Student: The target is UPF0225 protein DZG00_07245, from Actinomycetes.

Target sequence: MTRLTPAAPWSTPDDDAWCPCTSGDPYGACCGPLHRGDARAPTAERLMRSRFAAYSRGDAAYLARSWHPSTRPEEIELDASVRWFRLTIHRTSLGGLDDATGVVDFEAAFRQGGERGSQREASRFVRHAGSWTYLDAL

Starting minibinder: DLEGKFTDAEKAELVAAFEEAKKNPSLRFDLRRAYRRLAKKRGVRDMDGMQLFSFMSKLQRRRRRRRQ

Computed backbone of the complex, before any changes:
């Protein structure tokens, strides 16, 4: 059993605020329902956006439950001093409505201590019990 | 706790790689590779890149406080 130890999210956007995933949609029409458990991500890309938004909100519980059980870390540490502010999806391979697996190649921009940087990753996603989950990084 | 799964020497290795990756982003791969090797050695699961960055950022800060 994977143990969760993270604190509550640092913030919760109003549903009419822009979604932290930087899709250009309001939170309530994008990642909000996924974070609340009211809906499931229909594609690997949508799951990746929801996870980016969860990182930006400090929502470790969502990160844990959207992580495939076989690869989920024992603990999820988040650092409030790292402000994730832009997600760019460079490419996807599979990961669609009818696919069982997918890869999302993305770049996550952050600020910390007055400096900017980014993390680039091609991540594997798979369905687990019908839901898209993050599997691992390539 | 996760930090406690690694020896002091291993943590120092990771922090050094993290510091280099912050100076030169092309060295991000070296940090991830170092983490994966040490995590496998210690029976600790891998992380995604954003989680790894968060973990390393906190680890570096904790170690700086202890050295001061």

Tutor: All structures and binding outcomes here are computed, not measured.

Student: The starting design is our template. Its loop residue Arg45 hydrogen-bonds to the backbone of target Pro69, Ser70 and Arg72. What does p.Arg45Lys do?

Tutor: Predicted binding is about the same, so the template stays. Lysine keeps the bonds to Ser70 and Arg72, suggesting that either long, positive side chain suits this target loop.

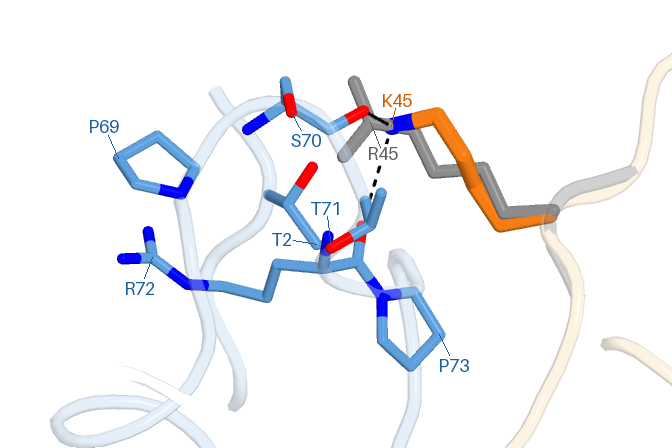
The swap p.Arg45Lys beside target Pro69 to Pro73, with the old side chain gray, the new one orange and target residues blue. The close-ups each come from a single predicted structure, whose polar contacts are dashed; the discussion ignores those that don't recur across predictions.

Student: What about p.Arg28Tyr/p.Asp46Leu/p.Met47Trp? Arg28, in helix 2, grazes target Ser118 to Arg120. In the binder's loop, Asp46 brushes target Thr71 and Pro73, and Met47 brushes Trp67 and Tyr134.

Tutor: Predicted binding is much weaker. Tyr28 and the Trp47 backbone hydrogen-bond to target Gln119 and Tyr134 respectively, but Leu46 has no lasting partner, and binder Met50, Phe53 and Arg62 lose contacts. The bulky replacements may shift the fit.

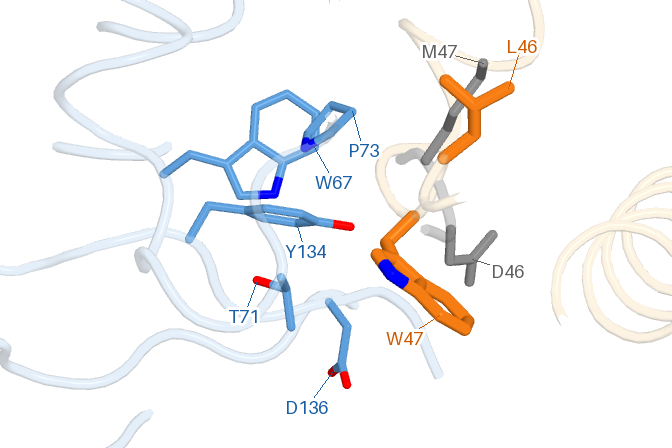
The swaps p.Asp46Leu/p.Met47Trp near target Trp67, Tyr134 and Asp136.

Student: And p.Leu2Lys/p.Arg28Val/p.Met47Phe? Besides those light contacts of Arg28 and Met47, this involves loop residue Leu2, whose backbone bonds to target Glu75.

Tutor: This candidate has far weaker predicted binding. Lys2 hardly reaches Glu75, Val28 meets target Gln119, and Phe47 lies against target Pro73 and Glu77. Binder Arg62 loses its salt bridge to Glu77, but no single swap can be blamed.

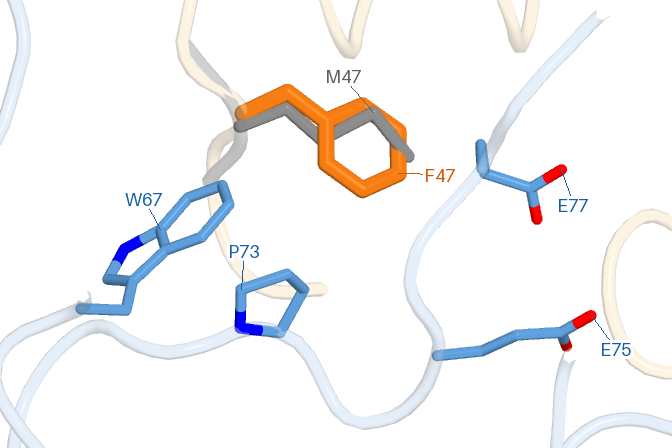
The swap p.Met47Phe among target Trp67, Pro73, Glu75 and Glu77.

Student: Binder loop residue Asp48 forms a salt bridge with target Arg51 and a hydrogen bond with Tyr55. How does p.Asp48Leu fare?

Tutor: Predicted binding becomes much weaker. Leucine rests against target Ala137 and makes neither interaction. It is close to aspartate in shape, so the missing carboxylate is the likely cause.

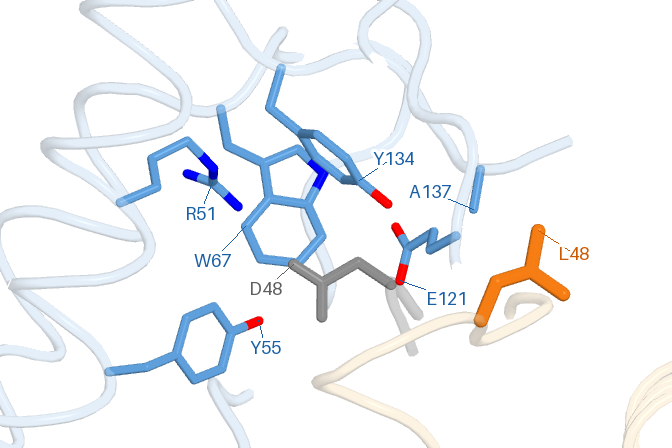
The swap p.Asp48Leu with target Arg51, Tyr55 and Ala137.

Student: What happens with p.Pro25Gln/p.Arg28Gln/p.Arg45Lys? Pro25, in helix 2, has no stable contact, Arg28 only skims the target, and Arg45 bonds to its loop backbone.

Tutor: Predicted binding is stronger, and this becomes the template. Both glutamines hydrogen-bond to the backbone of target Ser118, and Gln28 also to that of Arg120. Binder Phe29 now leans on Arg120, while Lys45 holds the backbone of target Arg72. Since p.Arg45Lys alone changes little, the gain probably comes from fastening helix 2 to this target strand.

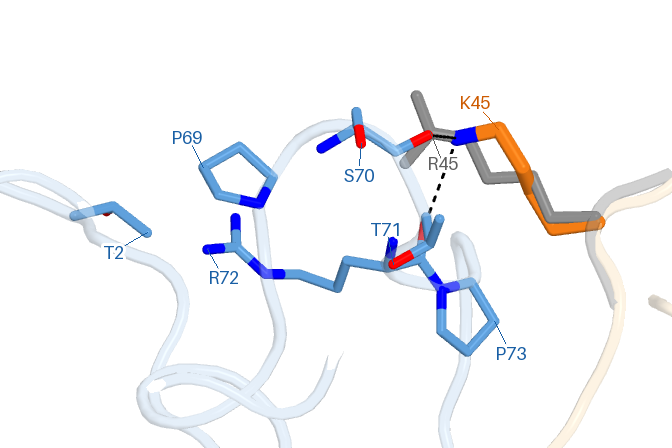
The swap p.Arg45Lys alongside target Thr71, Arg72 and Pro73.

Student: Binder Gln25 now touches target Gly117 and bonds to Ser118. What if p.Gln25Pro reverses that swap?

Tutor: Predicted binding is essentially unchanged, and the template keeps Gln25. Proline gives up those contacts, and binder Phe29 leaves target Arg120, so these interactions appear dispensable.

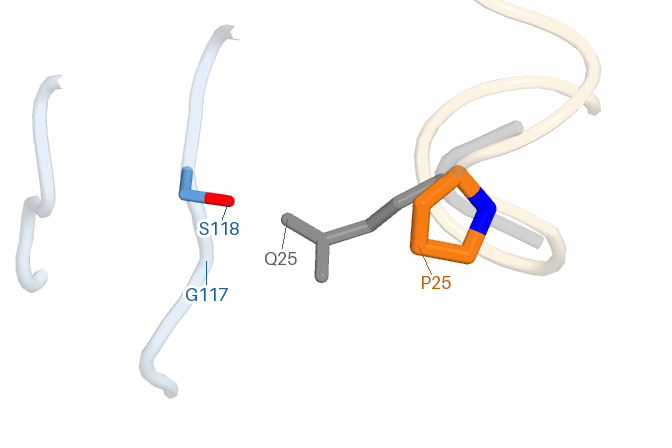
The swap p.Gln25Pro beside target Gly117 and Ser118.

Student: Consider p.Asp48His/p.Gln51Asn/p.Phe55Arg. Asp48 pairs with target Arg51. In helix 3, Gln51 sits against target Tyr55, Trp67 and Ile76, and Phe55 grazes target Glu77.

Tutor: The result is much weaker predicted binding. Arg55 gains a salt bridge to Glu77, but the shorter Asn51 misses Ile76, and His48 loses target Arg51 and Tyr55. Removing the carboxylate could be enough to explain it, as with leucine.

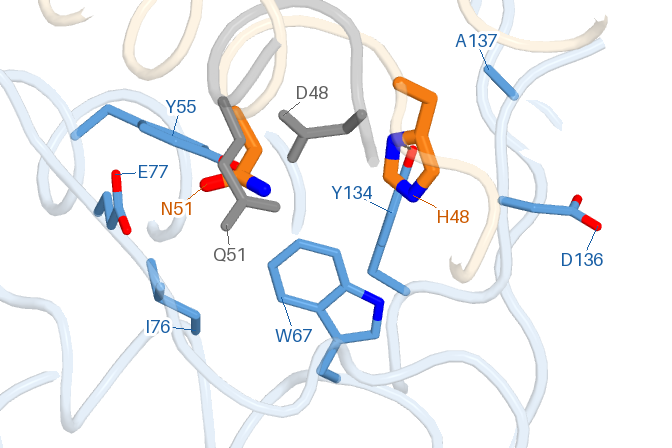
The swaps p.Asp48His/p.Gln51Asn near target Tyr55, Trp67, Ile76 and Tyr134.

Student: How about p.Arg36Lys/p.Gln51Val/p.Phe53Ile? Arg36, in helix 2, bonds to the backbone of target Ala137, and Gln51 reaches target Ile76. Phe53, in helix 3, nestles among target Val82, Trp84, Phe110 and Gln119.

Tutor: Predicted binding is weaker. Lys36 loses its hydrogen bond, Val51 misses Ile76, and Ile53 misses Gln119. The salt bridge from binder Arg32 to target Glu121 also goes. Each replacement is shorter, so lost reach is plausible, though their effects cannot be separated.

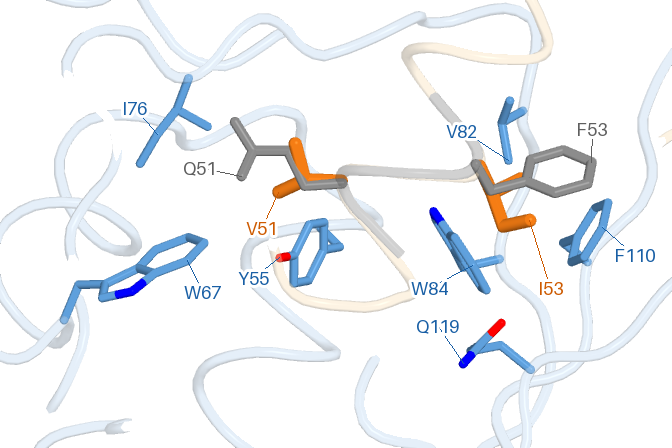
The swaps p.Gln51Val/p.Phe53Ile among target Tyr55, Ile76, Trp84 and Phe110.

Student: Binder Lys45 lies along target Thr71 to Pro73, bonding to the Arg72 backbone. Does p.Lys45Arg matter?

Tutor: Predicted binding holds about level, so Lys45 stays. Arginine adds a bond to the backbone of target Pro69, without evident benefit. With reversals at binder positions 25 and 45 each neutral, Gln28 is the likeliest source of the earlier gain.

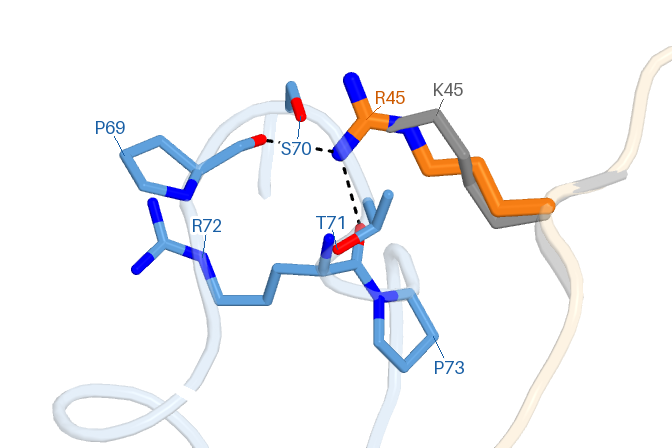
The swap p.Lys45Arg beside target Pro69 to Pro73.

Student: What of p.Gln25Pro/p.Gln28Tyr/p.Phe29Ala? The glutamines bond to the target strand's backbone, and Phe29 touches target Arg120.

Tutor: That gives weaker predicted binding. Tyr28 still meets target Gln119 but makes no backbone bonds, and Pro25 and Ala29 offer little contact. Proline alone is tolerated, which points to the lost Gln28 amide, although removing the Phe29 ring may contribute.

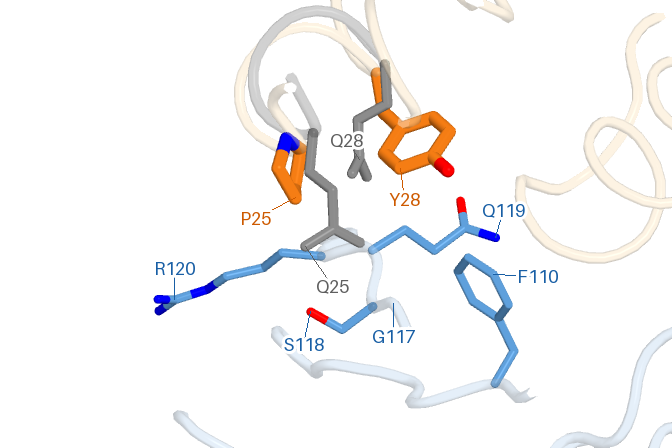
The swaps p.Gln25Pro/p.Gln28Tyr along target Gly117 to Arg120.

Student: And p.Gln28Thr/p.Asp46Lys/p.Asp48Arg? Gln28 holds that strand, Asp46 brushes target Thr71 and Pro73, and Asp48 pairs with target Arg51.

Tutor: Predicted binding is far weaker. Thr28 and Lys46 find no stable partners, and Arg48 lies against target Ala137 and Leu138 instead. A positive charge probably fits poorly beside Arg51, and losing the strand bonds may add to the cost.

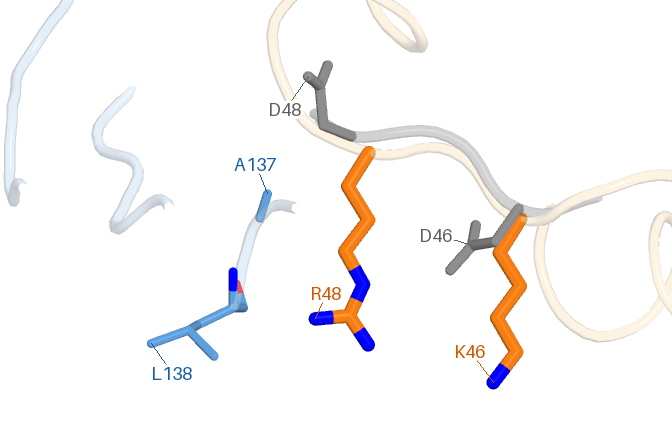
The swaps p.Asp46Lys/p.Asp48Arg near target Ala137 and Leu138, with the old binder laid onto the new pose.

Student: Binder Met50, in helix 3, sits among target Phe52, Tyr55, Trp84 and Ala108. What does p.Met50Glu do?

Tutor: It makes predicted binding much weaker. The candidate has no reliable placement on the target, so its contacts are unknown. Burying a charge in that largely aromatic pocket is probably too costly.

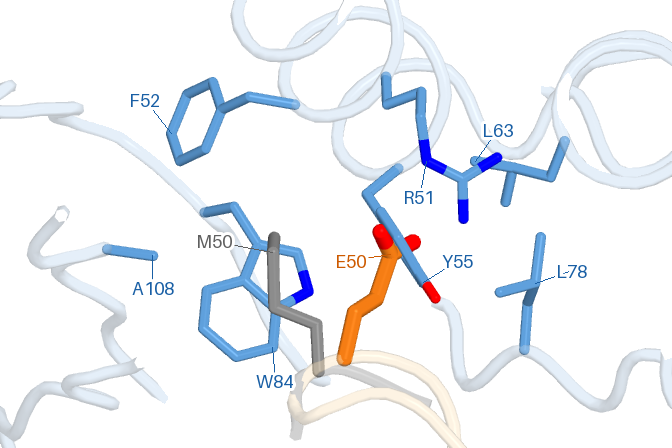
The swap p.Met50Glu, laid onto the earlier design's pose, among target Phe52, Tyr55, Trp84 and Ala108.

Student: Take p.Gln28Phe/p.Arg36Phe/p.Gln51Arg. Gln28 and Arg36 bond to the target's backbone, while Gln51 fits against target Tyr55, Trp67 and Ile76.

Tutor: Here predicted binding is far weaker, with no trustworthy bound arrangement to inspect. Phenylalanine side chains cannot supply those hydrogen bonds, and arginine may crowd its site, but these are only chemical inferences.

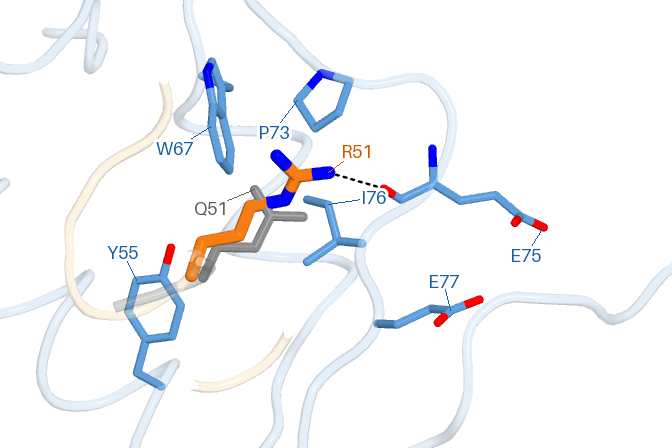
The swap p.Gln51Arg with target Tyr55, Trp67 and Ile76.

Student: What about p.Asp48Trp/p.Gln51Asn/p.Lys58Leu? Asp48 and Gln51 both contact target Tyr55. Lys58, in helix 3, forms a salt bridge with target Glu77 and bonds to the Leu78 backbone.

Tutor: Much weaker binding is predicted, and the binder's position is too uncertain to assign contacts. A large ring replacing the Asp48 carboxylate is a reasonable suspect, though this candidate does not isolate it.

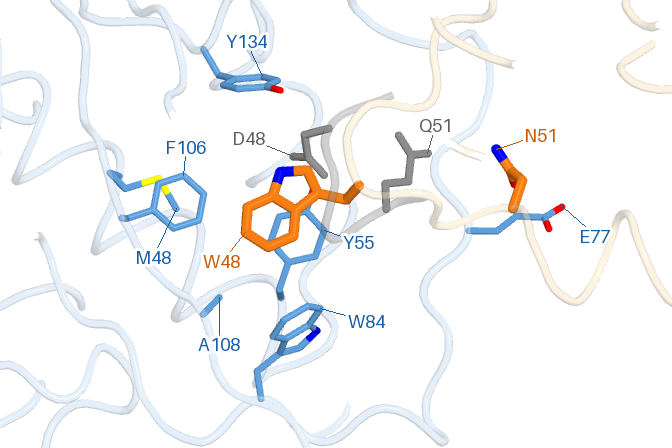
The swaps p.Asp48Trp/p.Gln51Asn with target Tyr55, Trp84 and Tyr134.

Student: How does p.Arg32Lys/p.Asp48Glu/p.Ser54Thr fare? Arg32, in helix 2, pairs with target Glu121, Asp48 pairs with target Arg51, and Ser54, in helix 3, touches target Leu78.

Tutor: Predicted binding is much weaker. Both salt bridges survive, and Thr54 touches target Glu77 to Asp79. However, the longer Glu48 puts its negative charge near Glu121. That repulsion may explain the loss, although the other swaps could share responsibility.

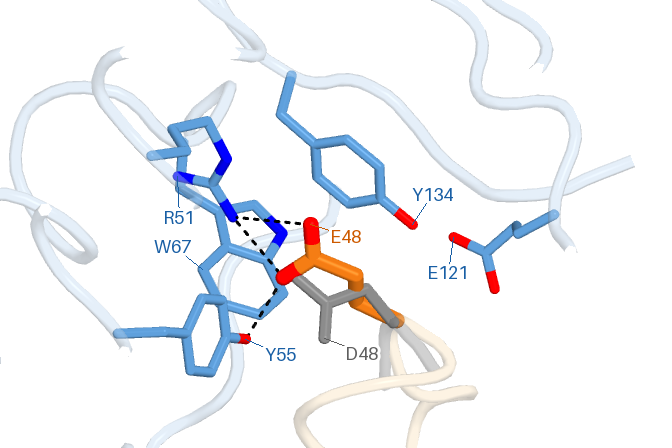
The swap p.Asp48Glu among target Arg51, Tyr55 and Glu121.

Student: Binder Lys58 lies against target Glu77 and Asp79, with a salt bridge to Glu77 and a bond to the Leu78 backbone. What follows from p.Lys58Ile?

Tutor: Stronger binding is predicted, making this the template. Isoleucine loses both polar interactions but still rests on Glu77 and Asp79. Elsewhere, binder Leu2 and Arg32 gain hydrogen bonds to target Glu75 and Gln119 respectively. The local contacts do not explain the gain, though a less flexible side chain may settle more easily.

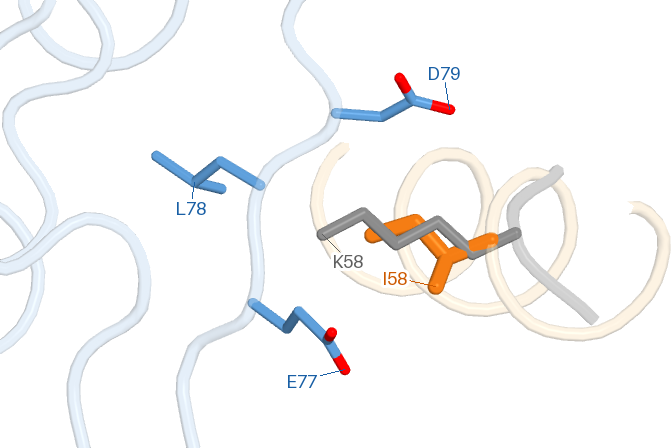
The swap p.Lys58Ile beside target Glu77, Leu78 and Asp79.

Student: In this template, Phe53 contacts target Val82, Phe110 and Gln119. What about p.Phe53Met?

Tutor: Predicted binding comes out weaker, so Phe53 stays. Methionine keeps those neighbors and adds target Trp84, but binder Phe29 and Arg32 lose contacts along target Gln119 and Arg120. A rigid ring may support this region better than a flexible chain.

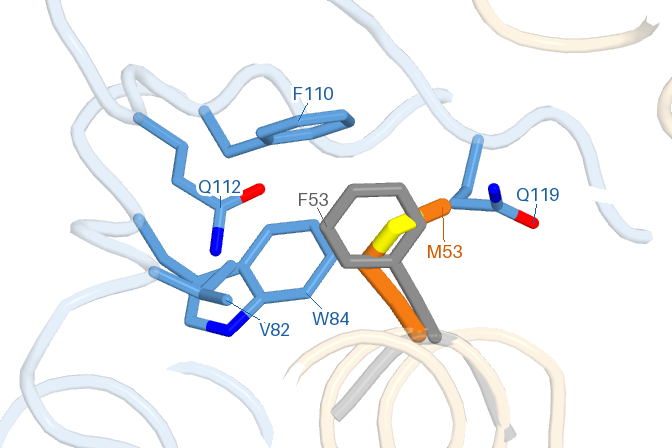
The swap p.Phe53Met among target Val82, Trp84, Phe110 and Gln119.

Student: Which design is best overall?

Tutor: The one carrying p.Pro25Gln/p.Arg28Gln/p.Arg45Lys/p.Lys58Ile. Its predicted binding is much stronger than the starting design's, and its interface is modelled with confidence.

Its sequence: DLEGKFTDAEKAELVAAFEEAKKNQSLQFDLRRAYRRLAKKRGVKDMDGMQLFSFMSILQRRRRRRRQ

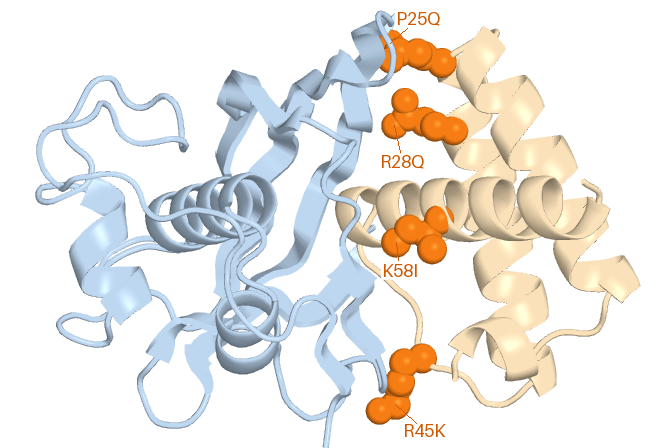
The whole final complex, with the target pale blue, the binder pale orange and side chains that differ from the start as orange spheres.

Student: So what does this target want from a binder?

Tutor: The predictions favor a short acid, Asp48, facing target Arg51 and Tyr55, and a nonpolar Met50 in the pocket lined by target Phe52, Tyr55 and Trp84. They also favor an aromatic Phe53 against target Val82 and Phe110, and isoleucine over lysine at binder position 58. Gln28 appears valuable because its amide bonds to the target's backbone at Ser118 and Arg120.

Binder position 45 accepts lysine or arginine, and position 25 glutamine or proline. Keeping binder Arg32, Arg36 and Gln51 is prudent, though they change only in combined swaps. The predictions argue against a charge like glutamate's at position 50, against giving up the ring at 53, and against replacing Asp48: every candidate that does so has much weaker predicted binding, even the one that keeps its charge.